# Mutational analysis of a nanobody designed against a cupin type-2 domain-containing protein

Target, a cupin type-2 domain-containing protein from Faecalibacillus intestinalis (possibly a single domain of it): MFETEDEDLKYTLKWLVPNSQKNDMEPIIITLQPGGQYKEDKPHEGEEFGYVLTGSIFLHLGDKKNKVRKGESFYFKPRANHYISNPGKNEAKVVWVSTPPMF

Starting nanobody (VHH): QVQLVESGGGLVQAGGSLRLSCAASGSISSFLFMGWYRQAPGKQRDFLAVIFSNGVTDYADSVKGRFTISRDNAKNTAYLQMNSLKVEDTAVYYCAAVELSGGIQKYWGQGTQVTVSS

Co-folded model of the target and the binder:
């Protein structure tokens, strides 16, 4: 199992499927500490899906910002700059899947 | 229309163990992940553990080291092994699953009561 941590952005990322072959889909678990966020990604082709296991996050799509709470999901085609953030007081854990792999 | 049914709950003394089962009405091999949650009286439903189709797991800090999630594809069942139980583990335990099939499909079980006595 492969993991990485970013102390500045306050996240831990765990890859759920090794990229030993060409895959269309890349699922991860990301844990955002309070005040944390993932890096902003540029527009690309494909689809992204997420499910919030615990905590809450904001999904940023261009200038739009949508709160997603535990037990809820999100889906988008990444036609704008995008990332997730956790401005709350508790850690958030999100299962996040990208096609193509972008993590 | 997959159904999830939890079993294995009951009354147990502190320090004891229980194994919960979550049986699915269909194949679990198509689920992206299955997970366990619990809800104590007057509290929100809390995440405990998740297991993905390839066997990768993750846990809430509060149960790490005491609880183990597993799955058996042949029996279409996920399990939660709970060791070193404490009174604060008293709650209704829920099984959940997520499948990607023409969209995001979310499934919840009805819950099973676990009561830990001192």
């Amino acid at each position: 199992m492969f993991e990485t941590e970013d102390e500045d952005l306050k996240y831990t990322l765990k890859w759920l499927v090794p990229n030993s072959q060409k895959n269309d889909m890349e699922p991860i678990i990301i844990t955002l500490q309070p005040g944390g966020q993932y890096k902003e990604d540029k527009p690309h082709e494909g689809e992204e899906f997420g499910y919030v296991l615990t905590g809450s996050i904001f999904l940023h799509l261009g200038d739009k910002k949508n709160k997603v709470r535990k037990g809820e999901s999100f889906y988008f085609k990444p036609r704008a700059n995008h990332y997730i953030s956790n401005p709350g007081k508790n850690e958030a854990k999100v299962v996040w899947v990208s096609t193509p792999p972008m993590f | 229309q997959v159904q999830l049914v939890e079993s294995g709950g009951g009354l147990v003394q502190a320090g004891g163990s229980l194994r919960l089962s979550c049986a699915a009405s269909g194949s679990i091999s198509s689920f992206l992940f299955m997970g366990w949650y619990r809800q104590a009286p007057g509290k929100q439903r809390d995440f405990l553990a998740v297991i993905f189709s390839n066997g990768v797991t993750d846990y809430a800090d509060s149960v790490k080291g005491r609880f183990t999630i597993s799955r058996d594809n042949a029996k279409n069942t996920a399990y939660l092994q709970m060791n070193s139980l404490k009174v604060e583990d008293t709650a209704v335990y829920y099984c959940a699953a997520v499948e990607l099939s023409g969209g995001i499909q979310k499934y919840w079980g009805q819950g099973t009561q676990v009561t830990v006595s001192s």

The site lay mainly on target strands, which carry the hydrophobic Ile29, Phe49, Tyr51, Leu53 and Val95 and the positively charged Lys14 and Lys93. Loops contributed Leu16, Pro27 and Lys70. All structures and binding effects described here were computed, not measured. Residues are numbered sequentially along each chain, without an antibody numbering scheme. Each variant was made from, and compared with, the running best, initially the starting nanobody, which could not be placed reliably on the target.

## 1. Asp58→Ser

Asp58→Ser weakened predicted affinity for the target. The mutation exchanged a negative charge in the binder's CDR2 for a small hydroxyl side chain. Neither design had a dependable binding pose, so contacts could not explain the difference, and the starting sequence was retained.

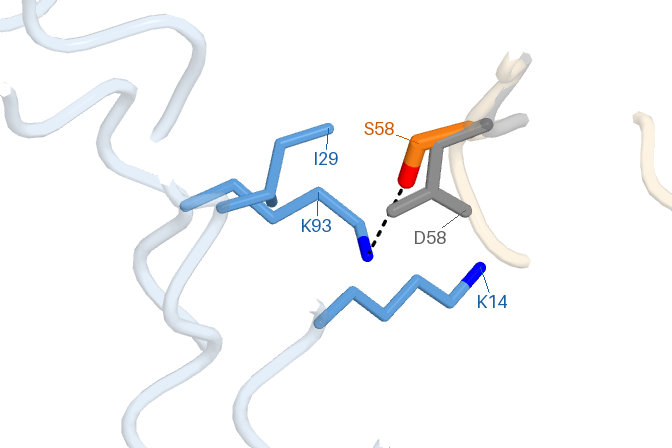
Asp58→Ser near target Lys14, Ile29 and Lys93, with the old side chain gray, the new one orange and target residues blue. In every panel, a dashed line is a polar contact in that particular model; the description keeps to bonds found in a majority of the models.

## 2. Phe52→Tyr and Tyr59→Trp

When Phe52→Tyr and Tyr59→Trp were applied together, predicted binding weakened. Both enlarged an aromatic side chain in CDR2. The pose remained uncertain, leaving no structural explanation, and neither mutation was kept.

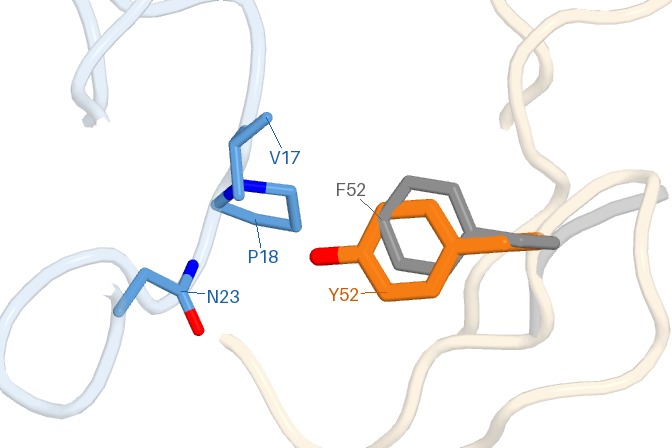
Phe52→Tyr with target Val17, Pro18 and Asn23, the old binder laid onto the new pose.

## 3. Asn54→Thr

In the Asn54→Thr variant, the modelled interaction was strengthened. A well-defined pose emerged, in which Thr54 of CDR2 hydrogen-bonded to the backbone of target Leu16 and rested against Val17. Threonine combines a hydroxyl with a methyl group, which may suit a spot offering both exposed backbone and nonpolar side chains. This variant became the running best.

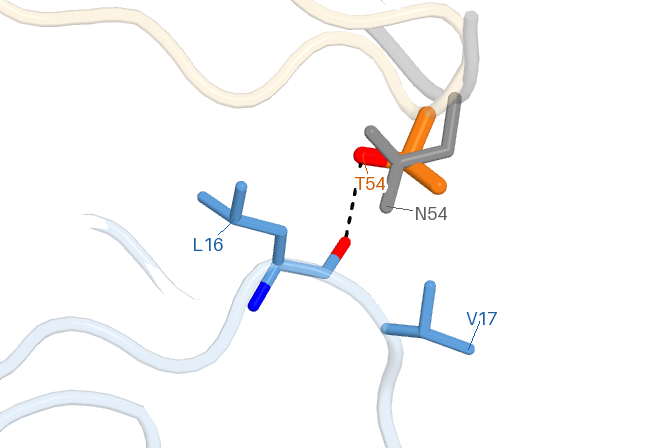
Asn54→Thr beside target Leu16 and Val17.

## 4. Asp58→Glu

In this binder, Asp58→Glu reduced predicted binding. In the running best, Asp58 formed salt bridges with target Lys14 and Lys93 and lay against Ile29; with glutamate, the pose became uncertain. Because the charge was conserved, the extra methylene probably made for a poorer fit. Asp58 was retained.

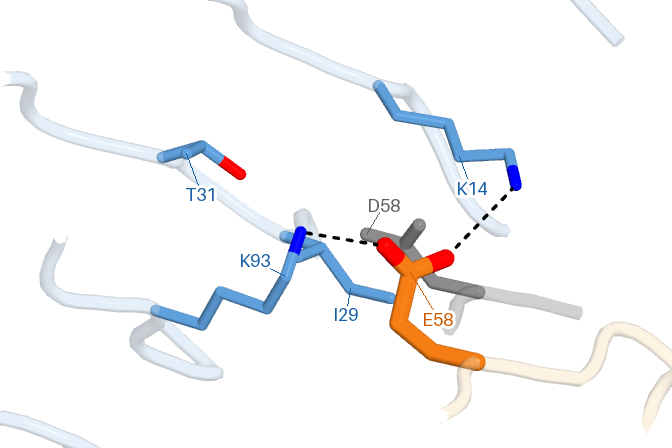
Asp58→Glu among target Lys14, Ile29, Thr31 and Lys93.

## 5. Leu100→Phe and Lys106→Thr

The CDR3 mutations Leu100→Phe and Lys106→Thr together improved predicted affinity. Binder Phe100 contacted target Phe49, as the leucine had, but now offered ring-to-ring packing. Lys106 had lain against target Tyr51 and hydrogen-bonded to the backbone of Gly71, whereas Thr106 only grazed Tyr51.

The aromatic pairing may have outweighed those losses, but neither mutation was tested alone. Both were carried forward.

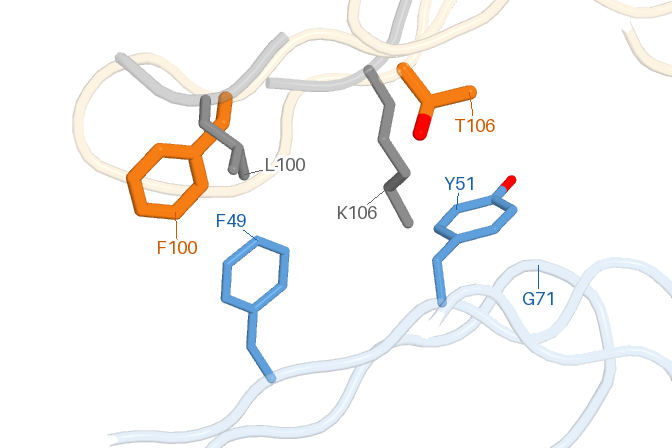
Lys106→Thr and Leu100→Phe with target Phe49, Tyr51 and Gly71.

## 6. Leu32→Gln and Phe52→Asn

With Leu32→Gln and Phe52→Asn applied, binding was predicted to weaken sharply. Leu32 in CDR1 had only brushed target Val95, while Phe52 in CDR2 had covered Leu16, Ile29 and Val95. The variant had no reliable pose. Polar amides are costly to bury against aliphatic side chains, a plausible reason for the loss, although the individual effects were not separated. The pair was discarded.

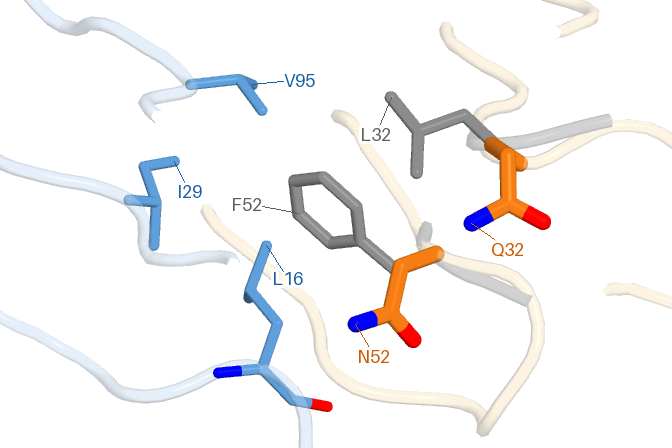
Phe52→Asn and Leu32→Gln with target Leu16, Ile29 and Val95, the variant laid onto the earlier design's pose.

## 7. Asp58→His

In the Asp58→His variant, the computed interaction was greatly weakened. The binder could no longer be placed with confidence. A bulkier, mostly neutral imidazole presumably could not replace the carboxylate that paired with target Lys14 and Lys93. The running best was unchanged.

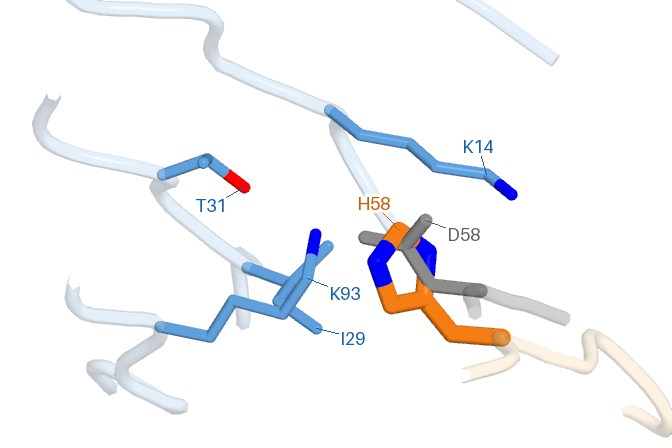
Asp58→His near target Lys14, Ile29, Thr31 and Lys93.

## 8. Val50→Tyr and Thr54→His

Val50→Tyr combined with Thr54→His markedly reduced predicted binding. In CDR2, Val50 had touched target Leu53, and Thr54 had hydrogen-bonded to the Leu16 backbone. Replacing both compact side chains with rings left the pose unresolved, possibly through crowding at either position. Neither mutation was adopted.

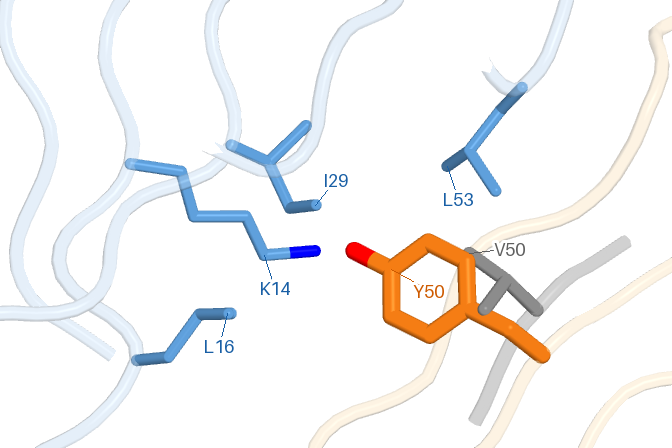
Val50→Tyr with target Lys14, Leu16, Ile29 and Leu53.

## 9. Thr57→Phe and Phe100→His

Thr57→Phe and Phe100→His together lowered predicted affinity severely. The backbone of Thr57 in CDR2 had hydrogen-bonded to target Lys14, and Phe100 in CDR3 had met Phe49. No dependable pose remained. Histidine may have been too polar a partner for Phe49, or losing the strand-favoring threonine may have disturbed the local backbone. Both original residues stayed.

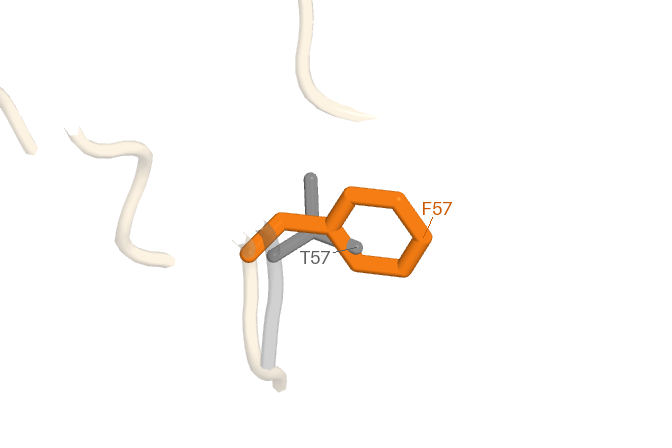
Thr57→Phe, with no target residue close enough to be drawn.

## 10. Asp58→Thr

When Asp58→Thr was applied, modelled binding weakened substantially. The pose became indeterminate. Threonine is close to aspartate in size but cannot form salt bridges with target Lys14 and Lys93, suggesting that a compact side chain was insufficient without the charge. Asp58 was again retained.

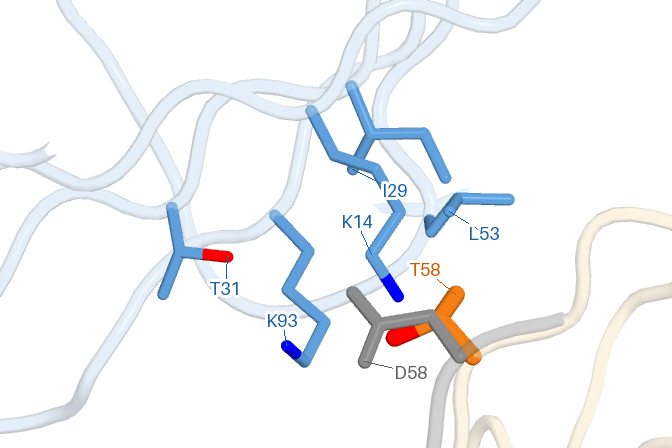
Asp58→Thr among target Lys14, Ile29, Thr31, Leu53 and Lys93.

## 11. Phe33→Glu

In the Phe33→Glu variant, the predicted interaction was far weaker. Phe33 of CDR1 had nestled against target Tyr51, Leu53 and Val95, and the variant had no well-supported pose. Glutamate removed the ring and would have put a charge on a hydrophobic patch, both probably unfavorable. It was rejected.

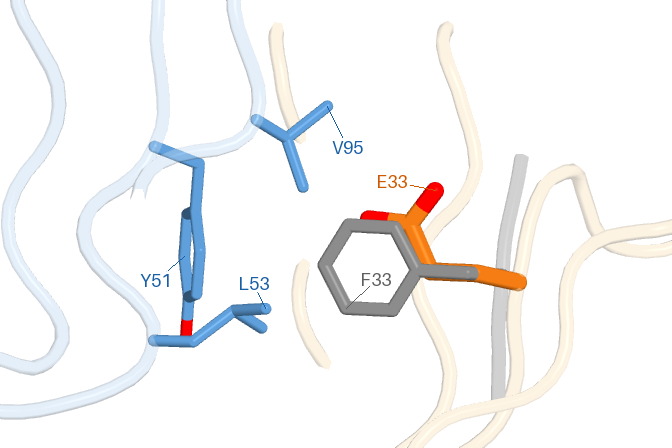
Phe33→Glu with target Tyr51, Leu53 and Val95, the variant laid onto the earlier design's pose.

## 12. Phe33→Leu and Phe52→Ile

In this binder, Phe33→Leu with Phe52→Ile greatly reduced computed binding. The two binder rings had shared target Val95, with Phe33 also reaching Tyr51 and Leu53, and Phe52 reaching Leu16 and Ile29. The pose was lost although both replacements were hydrophobic, implying that size or shape mattered at one or both positions. The running best stood.

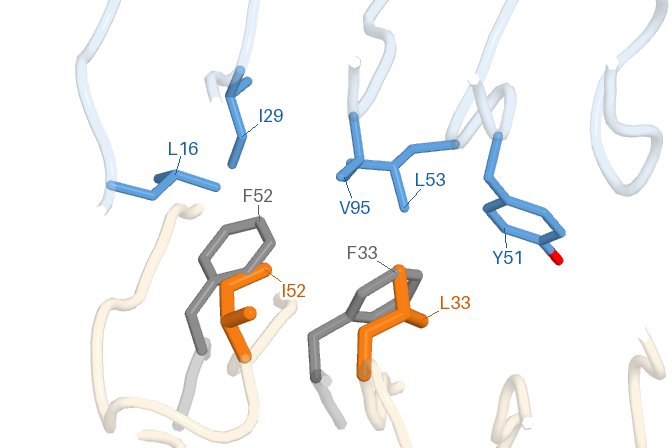
Phe33→Leu and Phe52→Ile with target Leu16, Ile29, Tyr51, Leu53 and Val95.

## 13. Thr54→Asn and Asp58→Glu

Thr54→Asn together with Asp58→Glu weakened predicted affinity. Asn54 nevertheless preserved the hydrogen bond to the target's Leu16 backbone, and Glu58 kept the salt bridges to Lys14 and Lys93 and the contact with Ile29. Elsewhere, binder Leu32 gained contact with target Phe49, while framework Phe47 lost contact with Lys93.

These small differences did not clearly explain the decline, although it agreed with the separate comparisons in variants 3 and 4. Thr54 and Asp58 were kept.

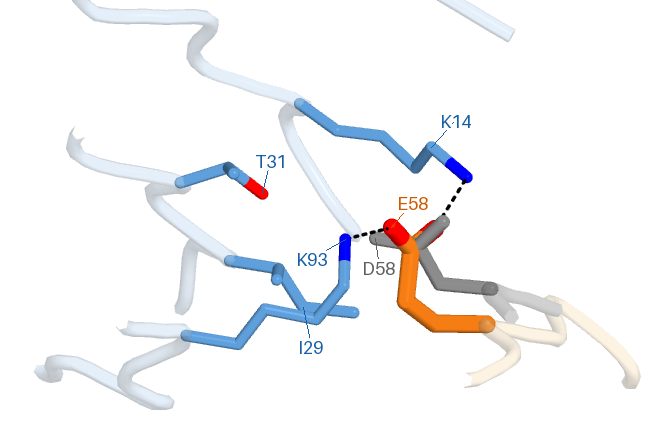
Asp58→Glu with target Lys14, Ile29, Thr31 and Lys93.

## 14. Ile104→Arg

Once Ile104→Arg was applied, predicted binding fell steeply. Ile104 in CDR3 had leaned on the rings of target Phe49 and Tyr51, whereas the variant could not be positioned reliably. Arginine can stack on aromatic rings, but its length and charge apparently suited this spot less than a compact hydrophobic group. Ile104 was retained.

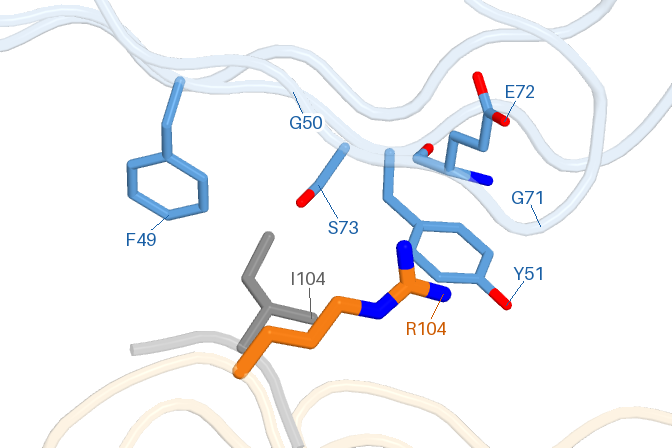
Ile104→Arg near target Phe49, Tyr51 and Ser73, the variant laid onto the earlier design's pose.

## 15. Phe52→Leu

In the Phe52→Leu variant, the modelled interaction was greatly strengthened. Binder Leu52 kept the contacts with target Ile29 and Val95, gave up Leu16, and reached Pro27 and Ile28. Binder Leu32 also gained contacts with target Pro27, Phe49 and Val97. In exchange, Thr54 lost its hydrogen bond to Leu16, and framework Gln44 no longer packed against target Lys70.

The smaller side chain probably let CDR1 and CDR2 settle more closely onto the hydrophobic surface, outweighing the lost hydrogen bond. This variant became the running best.

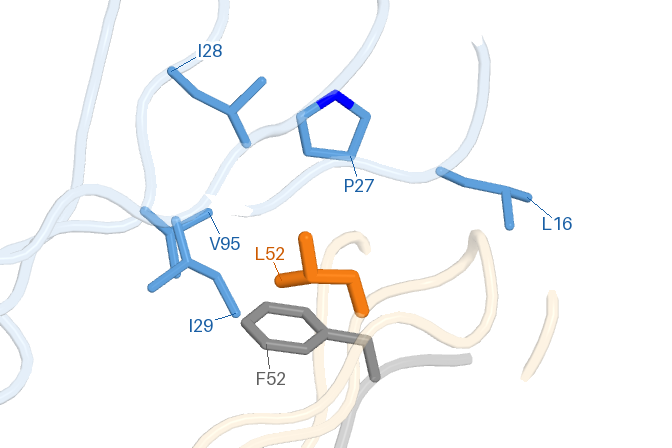
Phe52→Leu among target Leu16, Pro27, Ile28, Ile29 and Val95.

## 16. Phe33→Tyr

In this binder, Phe33→Tyr sharply reduced predicted binding. Adding only a hydroxyl to the ring that contacted target Tyr51, Leu53 and Val95 left the pose in doubt. The patch may have offered it neither room nor a hydrogen-bonding partner. The mutation was discarded.

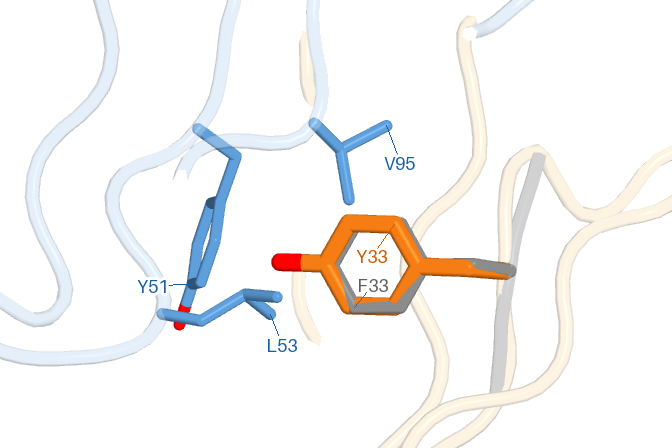
Phe33→Tyr with target Tyr51, Leu53 and Val95, the variant laid onto the earlier design's pose.

## 17. Phe33→Leu

Phe33→Leu alone greatly weakened computed affinity. No trustworthy pose was obtained. Leucine presumably could not cover target Tyr51, Leu53 and Val95 as the flat ring did. Together with the glutamate and tyrosine variants, this pointed to a preference for a nonpolar aromatic ring, and Phe33 stayed.

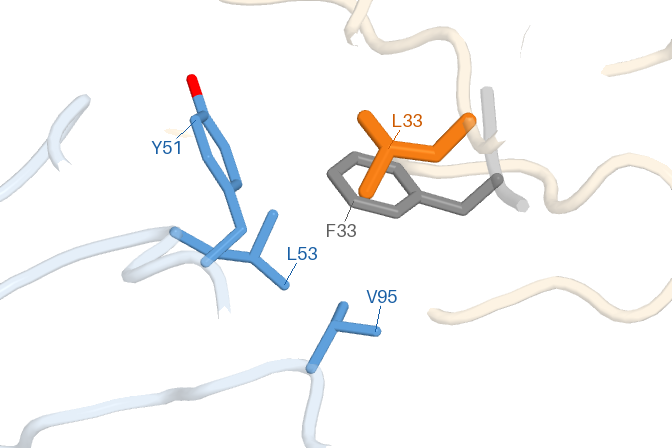
Phe33→Leu beside target Tyr51, Leu53 and Val95.

## 18. Leu52→Val

When Leu52→Val was applied, predicted binding weakened greatly. Binder Val52 touched only target Leu16, giving up Pro27, Ile28, Ile29 and Val95, and binder Leu32 lost Pro27 and Val97. Thr54 traded its packing against Leu16 for the earlier hydrogen bond, which evidently did not compensate. Valine was probably too short to fill the space that leucine occupied, and Leu52 was retained.

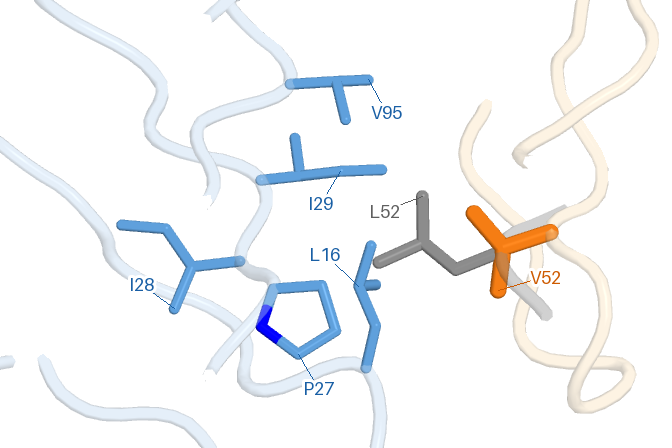
Leu52→Val with target Leu16, Pro27, Ile28, Ile29 and Val95.

## Best design and preferences of the target

The best design overall was variant 15: QVQLVESGGGLVQAGGSLRLSCAASGSISSFLFMGWYRQAPGKQRDFLAVILSTGVTDYADSVKGRFTISRDNAKNTAYLQMNSLKVEDTAVYYCAAVEFSGGIQTYWGQGTQVTVSS

It carried Phe52→Leu, Asn54→Thr, Leu100→Phe and Lys106→Thr. It had a confidently modelled interface and was predicted to bind far better than the starting nanobody.

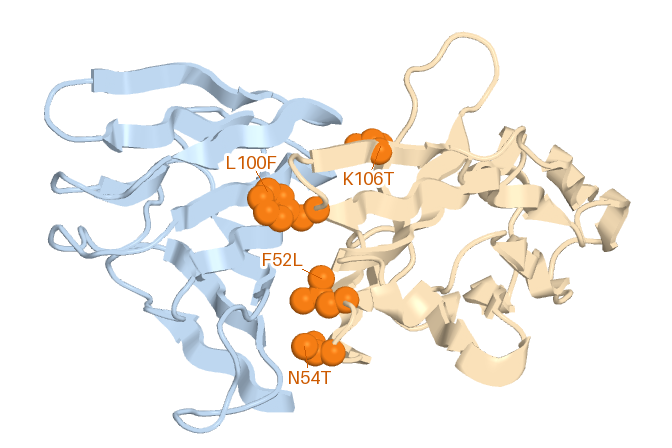
The final complex, with the target pale blue, the binder pale orange and side chains that differ from the start shown as orange spheres.

The predictions favored a closely fitted hydrophobic core. Binder position 33 preferred phenylalanine against target Tyr51, Leu53 and Val95. Position 52 preferred leucine against target Pro27, Ile28, Ile29 and Val95, with phenylalanine apparently too bulky and valine too short. Binder Leu32 and Val50 extended this core, while Phe100 and Ile104 covered target Phe49. Of these four, only Ile104 was mutated alone.

Around the core, the predictions favored aspartate at binder position 58, pairing with target Lys14 and Lys93, and threonine at position 54, resting on Leu16 and Pro27. Hydrogen bonds linked the binder's Thr57 backbone to target Lys14, framework Tyr37 to the Leu53 backbone, and Gln44 and the Arg45 backbone to Lys70. Binder Asp61 and Lys64 lay near like charges, target Glu91 and Lys93 respectively, but were never varied.

The predictions argued against charged or polar groups on the hydrophobic surface, against lengthening or neutralizing Asp58, and against sacrificing core packing for a peripheral hydrogen bond. Above all, they favored nonpolar side chains of matching size and shape, with a short acidic residue facing the target's lysines.